# Changing a minibinder against a Nudix hydrolase domain-containing protein

Target, a Nudix hydrolase domain-containing protein: MAIALSCGLVLLNEDAEILLAHATETRHWDIPKGAPEPGESDREAALRETREETGLVLAPHTLIELGRFALRRGKDVHLFATRLRRADISLNALICTSMFASYHSGRLIPEMDAYRWASADDVPHYASQSLARLFAVALPLAEIHARLLAAGR

Starting binder: MSAIWFIIEALYDISDAEEMVAYMHEQLPDVDYDALRRAYLRYRDATDNNDFDRSDLNEFMDALLDLMQ

Predicted starting complex, target first:
């Protein structure tokens, strides 16, 4: 396959801030995302990755589709979005159950180890360059937020 | 694996390709220099200016581990 695909979730709060998770043992924060499994729709993959990486279980019908975008050469992302109030989520209660082998110790540790809300201005300071560019140009967070409100979310 | 960890951290701080490969060889002196260069250039071609995710790092680490055997 010439292009890798990840399916991911843009979760916004009432202030149009995006939920980011810190990728353990890296300097980057990311949205919950990952490759679809055989037989899985892209929406299903985004929901599963969100559950695995944050513990959040979201109803499929609350998601709006944002589209498929190129992150960089050879890598696409298919994005969905939903909206929750900040008060409905305790960041300290979010937990990642997806594991990887630590680059430092070799032990299995969670792929994500911290969570935060990030404003549009914060995103370039936390996310990868390609993800930050995506939310700066193709998918401004305020526009996603407006689309969610228009869809009754 | 402290050598791998030091190499992963250096990805953020060393931008010159020849400097990075030399550093990798300092951490892995028993690995063929040209093999390290090829692994790094493959990683650099797949990413740009540290624009990577976990899967990119895992592929790079797996390549290094294969070379260490």
């Amino acid at each position: 396959m010439a292009i890798a695909l990840s399916c991911g979730l843009v979760l916004l709060n009432e202030d149009a801030e995006i939920l980011l998770a810190h990728a353990t043992e890296t300097r980057h924060w990311d949205i919950p995302k990952g490759a679809p499994e055989p037989g899985e729709s892209d929406r299903e993959a985004a929901l599963r990755e969100t559950r695995e990486e944050t513990g959040l279980v979201l109803a499929p019908h609350t998601l709006i589709e944002l589209g498929r975008f190129a992150l960089r050469r050879g890598k696409d992302v298919h994005l969905f979005a939903t909206r929750l109030r900040r008060a409905d989520i305790s960041l300290n209660a979010l937990i990642c159950t997806s594991m990887f082998a630590s680059y430092h110790s070799g032990r299995l540790i969670p792929e994500m180890d911290a969570y935060r809300w990030a404003s549009a201005d914060d995103v370039p300071h936390y996310a990868s360059q390609s993800l930050a560019r995506l939310f700066a140009v193709a998918l401004p967070l305020a526009e996603i937020h407006a689309r969610l409100l228009a869809a009754g979310r | 694996m402290s050598a791998i960890w030091f190499i992963i951290e250096a990805l953020y701080d060393i931008s010159d390709a020849e400097e990075m490969v030399a550093y990798m060889h300092e951490q892995l002196p028993d690995v063929d220099y040209d093999a390290l260069r090829r692994a790094y250039l493959r990683y650099r071609d797949a990413t740009d200016n540290n624009d990577f995710d976990r899967s990119d790092l895992n592929e790079f680490m797996d390549a290094l581990l294969d070379l260490m055997q």

All structures and binding changes here are computed predictions, not observations.

## p.Tyr12His and p.Phe52Trp

Problem: Is this pair worth pursuing for binding?

Solution: No, it is predicted to bind worse. Binder Tyr12, in helix 1, packs against target Thr26 and Arg27 and hydrogen-bonds to the latter's backbone; histidine keeps only the Arg27 packing. Binder loop residue Trp52 gains contacts with target Thr26 and His28, apparently without compensating.

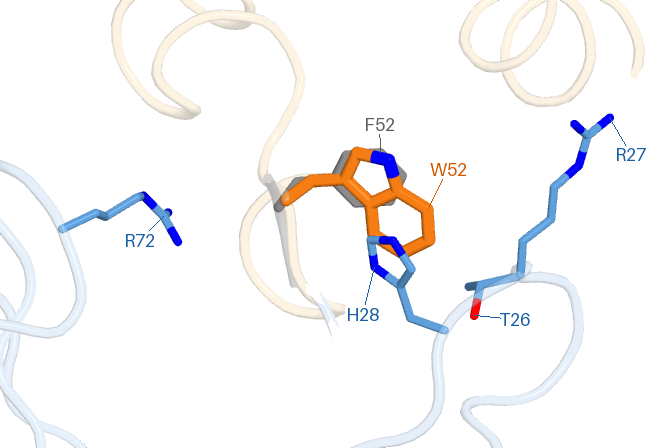
The p.Phe52Trp change (old side chain gray, new orange) near target Thr26 and His28 (blue). Here and below, any dashes link polar atoms that lie close in one sampled model; the text goes by what most predictions agree on, which may be fewer bonds.

## p.Ile8Asp and p.Tyr12Glu

Problem: With these changes, does binding go down?

Solution: Yes, predicted binding drops sharply. The original helix 1 side chains rest against target Tyr103, Thr26 and Arg27. Two acids may suit that packing poorly, but the design cannot be placed reliably.

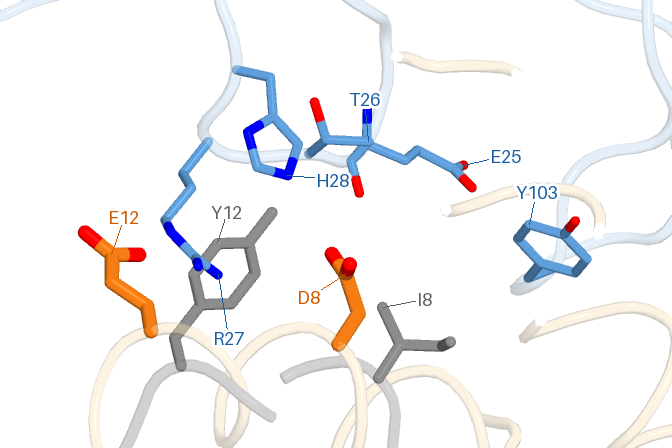
Both p.Ile8Asp and p.Tyr12Glu, with target Thr26, Arg27 and Tyr103.

## p.Asp51Glu and p.Leu57Pro

Problem: Does this design bind worse than the baseline, the best design so far?

Solution: Yes, it is predicted to be far worse. Binder Asp51 hydrogen-bonds to target Gln129 and Ser130, and binder Leu57 lies against target Tyr103. The new contacts are uncertain; proline may disrupt helix 4, though neither change is isolated.

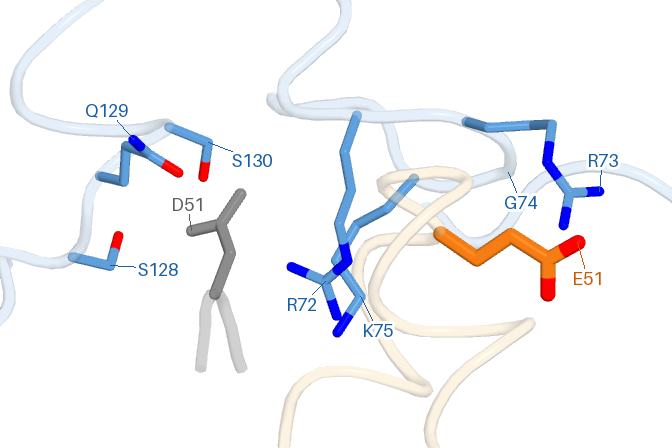
The p.Asp51Glu change, overlaid on the earlier pose, near target Arg72, Gln129 and Ser130.

## p.Tyr12Glu

Problem: For binding, is this change alone an upgrade or a downgrade?

Solution: A predicted downgrade. Glutamate forms a salt bridge with target Arg27 but leaves target Thr26, while binder Glu9 loses its own Arg27 bridge. The milder loss suggests that p.Ile8Asp adds harm in the earlier pair.

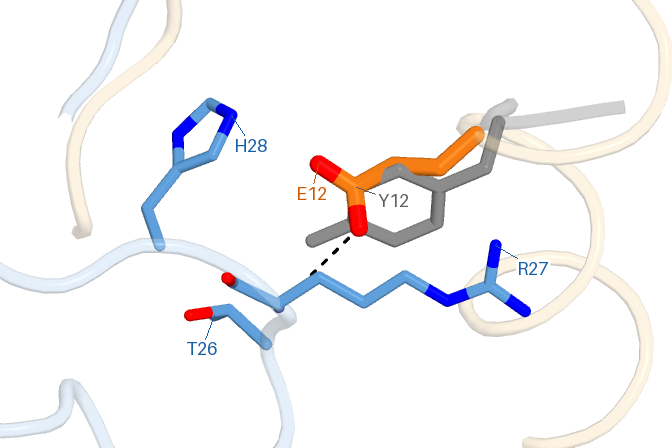
The p.Tyr12Glu change beside target Thr26, Arg27 and His28.

## p.Ser55Gly and p.Leu57Phe

Problem: Is this helix 4 pair worth pursuing?

Solution: No, modelled binding is far worse. Glycine loses serine's hydrogen bond to target Lys75 and may loosen the helix. Phenylalanine reaches target Thr26 but may crowd target Tyr103, which loses contact with binder Trp5 and Arg54. Either could be responsible.

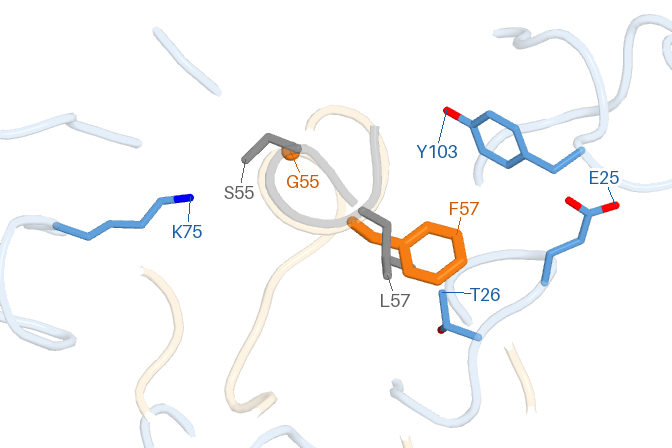
Both p.Ser55Gly and p.Leu57Phe, with target Thr26, Lys75 and Tyr103.

## p.Asp45Glu

Problem: Does binding go down with this longer acid?

Solution: No, predicted binding holds steady. Binder Asp45, in helix 3, makes a salt bridge and a hydrogen bond with target Arg73. Glutamate only grazes it, so those bonds seem dispensable.

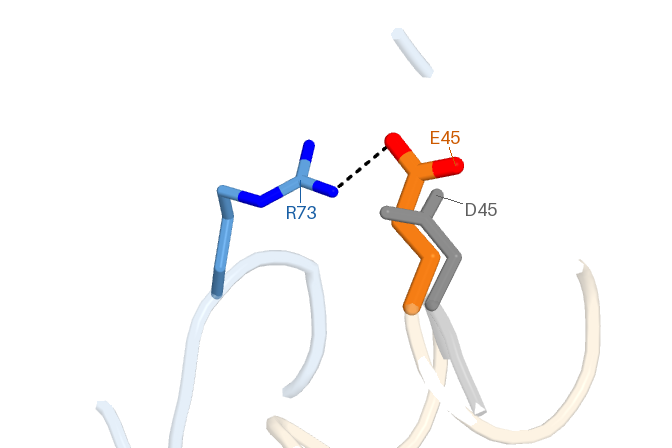
The p.Asp45Glu change beside target Arg73.

## p.Trp5Phe

Problem: Does this design bind worse than the baseline?

Solution: No, it is predicted to be equivalent. Either helix 1 ring sits against target Glu25, Tyr103 and His104, so the smaller appears sufficient. The starting design remains the baseline.

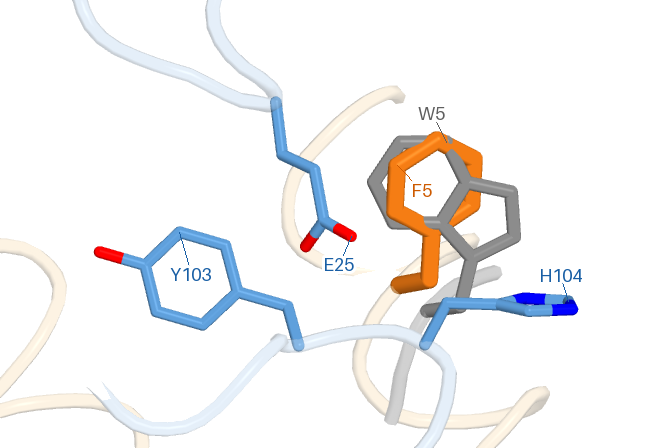
The p.Trp5Phe change among target Glu25, Tyr103 and His104.

## p.Asp53Gln and p.Arg54His

Problem: Is this pair a binding upgrade or downgrade?

Solution: A large predicted downgrade. Neutral glutamine gives up salt bridges to target Lys33 and Lys75. Histidine touches target Ala23 and Glu111 but lacks arginine's hydrogen bonds to target Tyr103 and the Thr24 and Glu111 backbones. Lost charge and reach may both matter.

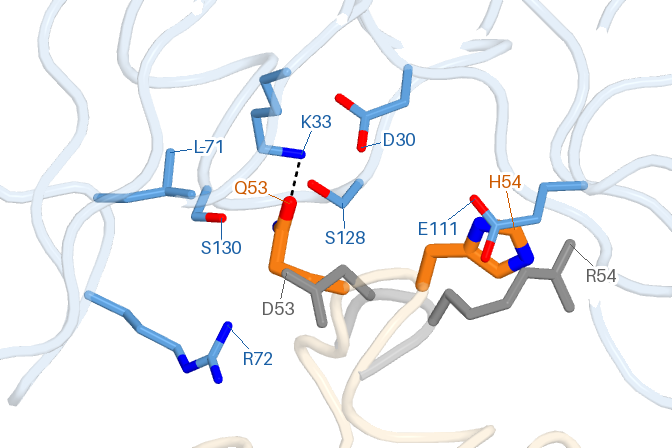
Both p.Asp53Gln and p.Arg54His, with target Lys33, Arg72 and Glu111.

## p.Ser55Asp

Problem: Is this change worth pursuing for binding?

Solution: Yes, it is predicted to bind better and becomes the baseline. Serine hydrogen-bonds to target Lys75, whereas aspartate only brushes it. Direct contacts do not explain the gain; longer-range attraction to the positive lysine might.

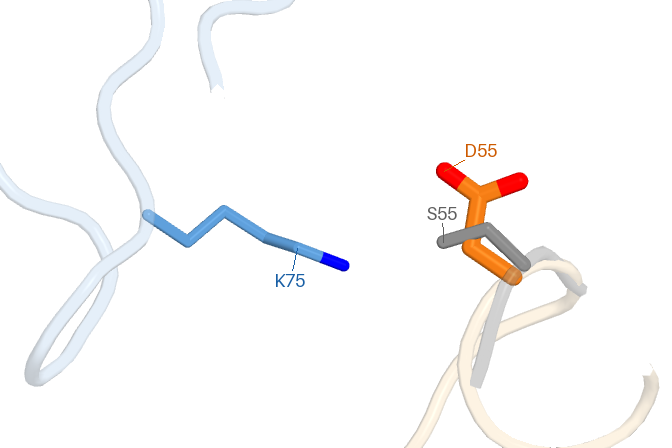
The p.Ser55Asp change beside target Lys75.

## p.Trp5Thr

Problem: With threonine here, does binding go down?

Solution: Yes, computed binding drops steeply. Threonine hydrogen-bonds to the target's Tyr103 backbone and still touches His104, but loses tryptophan's packing against Glu25 and Tyr103. Since phenylalanine is tolerated, an aromatic ring probably matters.

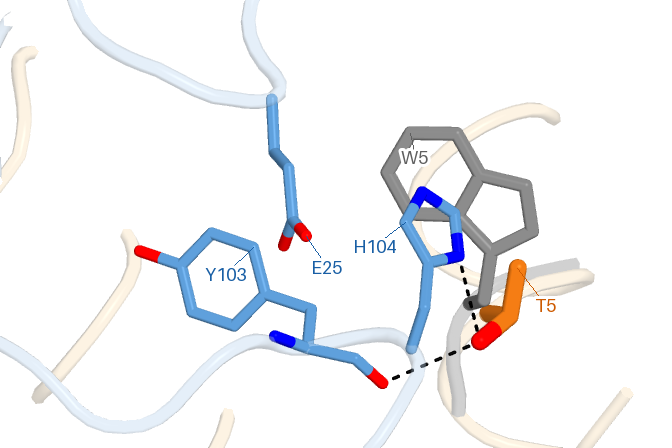
The p.Trp5Thr change among target Glu25, Tyr103 and His104.

## p.Trp5Phe and p.Met61Arg

Problem: Does this pair bind worse than the baseline?

Solution: No, it is predicted to be better, and both changes carry forward. Binder Phe5 stays against target Tyr103 and His104, trading a hydrogen bond to His104 for a backbone one to Tyr103. Binder Arg61, in helix 4, keeps methionine's Tyr103 packing and adds a hydrogen bond to the target's Ala101 backbone. Binder Asp51 exchanges its bonds to the target's backbone for a salt bridge with target Arg133. The earlier neutral p.Trp5Phe result points toward arginine, though the baseline differs.

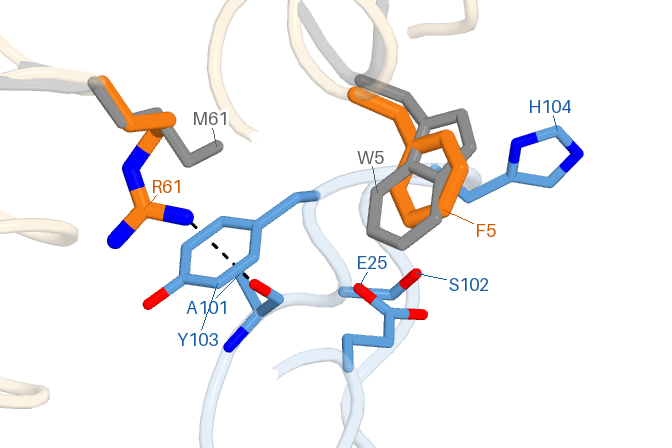
Both p.Trp5Phe and p.Met61Arg, with target Ala101, Tyr103 and His104.

## p.Met1Tyr

Problem: For binding, is this an upgrade or a downgrade?

Solution: A predicted downgrade. The binder's terminal methionine skims target Tyr103, His104 and Ser105, while tyrosine settles against target His104, Ser105 and Gly106. This closer contact leaves the loss unexplained.

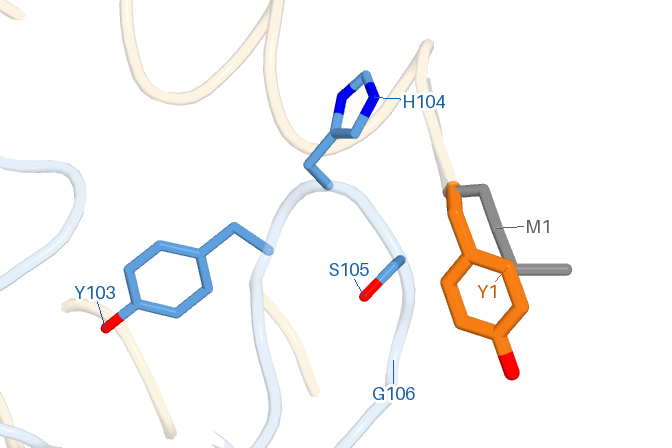
The p.Met1Tyr change near target His104, Ser105 and Gly106.

## p.Ala17Val

Problem: Is this change worth pursuing?

Solution: Not for binding, which is predicted to be unchanged. Neither side chain at this helix 2 position makes lasting contact with the target.

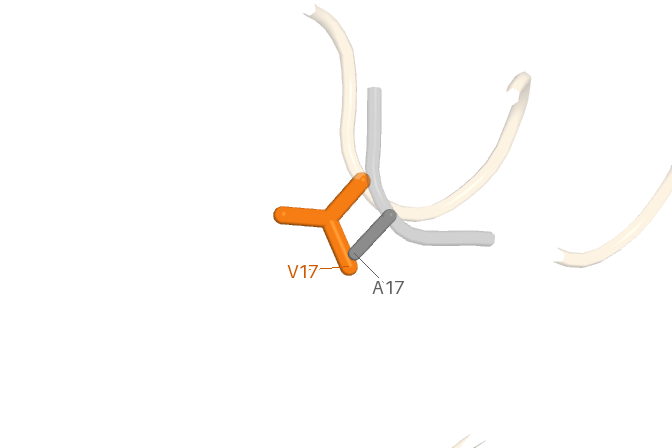
The p.Ala17Val change, with no target residue nearby.

## p.Asp13Glu and p.Arg61Tyr

Problem: With these changes, does binding go down?

Solution: Yes, modelled binding drops. Binder Glu13 preserves the salt bridge to target Arg27. Binder Tyr61 still meets target Tyr103, but its hydrogen bond moves from the target's Ala101 backbone to that of Ser102. Losing arginine is the likelier cause, though it is not isolated.

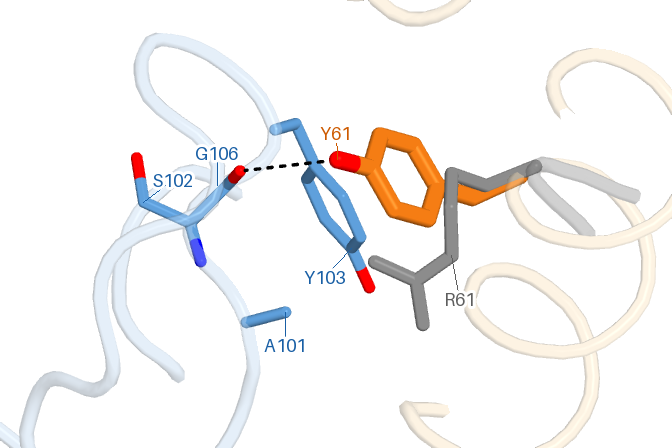
The p.Arg61Tyr change near target Ala101, Ser102 and Tyr103.

## p.Arg42Lys

Problem: Does this design bind worse than the baseline?

Solution: No, predicted binding is equivalent. This helix 3 position stays positive, and neither residue consistently reaches the target.

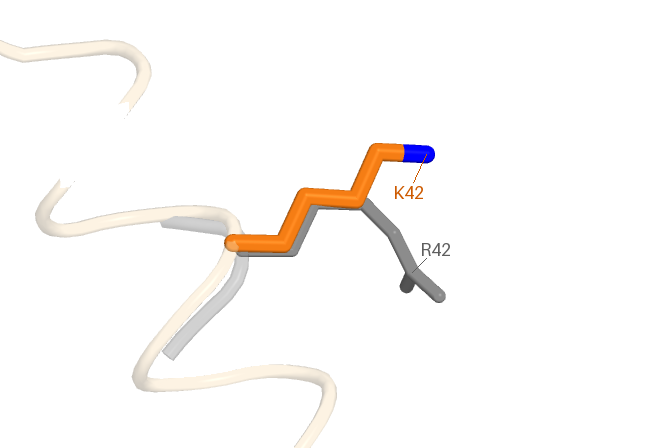
The p.Arg42Lys change, with no target residue nearby.

## p.Phe6Leu

Problem: Is this change a binding upgrade or downgrade?

Solution: Neither; it is a predicted sideways move. Unlike its helix 1 neighbor Phe5, binder position 6 holds no stable target contact with either side chain.

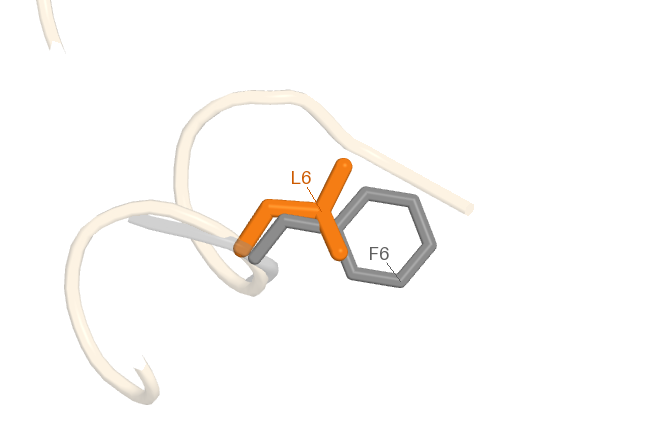
The p.Phe6Leu change, with no target residue nearby.

## p.Asp45Glu and p.Thr47Ser

Problem: Is this helix 3 pair worth pursuing?

Solution: Not for binding, which is expected to stay about the same. Binder Glu45 loses the salt bridge to target Arg73, although its backbone still bonds there. Binder Ser47, like threonine, only grazes target Arg72.

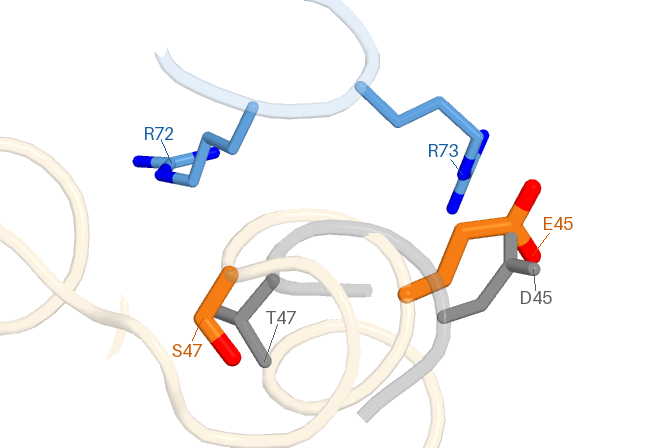
Both p.Asp45Glu and p.Thr47Ser, with target Arg72 and Arg73.

## p.Asp45Trp and p.Thr47Glu

Problem: With this pair, does binding go down?

Solution: Yes, predicted binding drops. Binder Glu47 gains a salt bridge to target Arg72, but target Arg73 loses its bridges to binder positions 45 and 48. Bulky, uncharged tryptophan may suit this basic patch poorly, though either change could contribute.

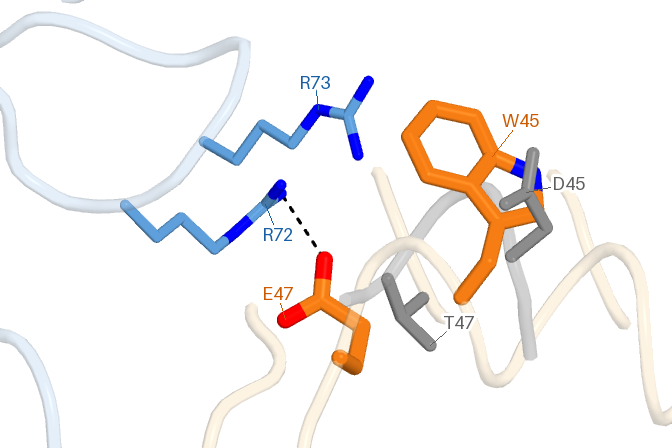
Both p.Asp45Trp and p.Thr47Glu, with target Arg72 and Arg73.

## p.Trp5Phe, p.Ser55Asp and p.Met61Arg together

The best design carries these three changes. Its interface is modelled with confidence, and its predicted binding is far better than the starting design's.

Final binder: MSAIFFIIEALYDISDAEEMVAYMHEQLPDVDYDALRRAYLRYRDATDNNDFDRDDLNEFRDALLDLMQ

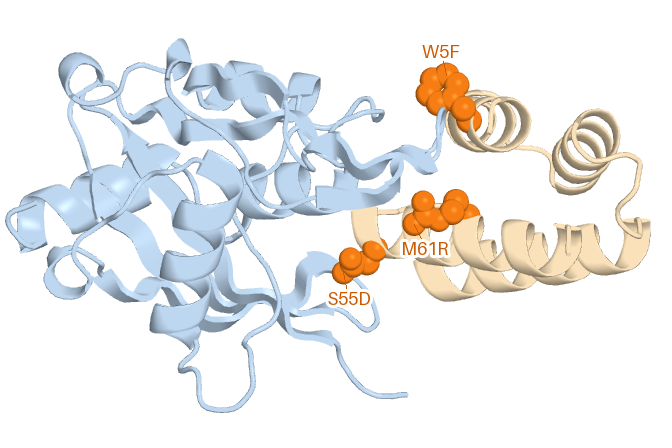
The final complex, target pale blue and binder pale orange, with p.Trp5Phe, p.Ser55Asp and p.Met61Arg as orange spheres.

## What this target wants

Around target Tyr103, the predictions favor an aromatic ring at binder position 5, nonpolar Ile8 and Leu57, and hydrogen bonding from Asn58. They also favor long arginines at binder positions 54 and 61, which reach the target's backbone.

The target's basic residues favor acidic partners. Binder Glu9 and Asp13 pair with target Arg27, where binder Tyr12 supplies both packing and a hydrogen bond. Binder aspartates 48, 51, 53 and 56 engage the patch formed by target Arg72, Arg73, Lys75 and Arg133, and another at position 55 helps despite little contact.

Binder positions 6, 17, 42, 45 and 47 tolerate conservative changes without predicted gain. The predictions discourage threonine at 5, glutamate at 12 and tyrosine at 1. On the evidence of paired changes only, they also discourage an acid at 8, glycine or proline in helix 4, and replacing Asp53 and Arg54.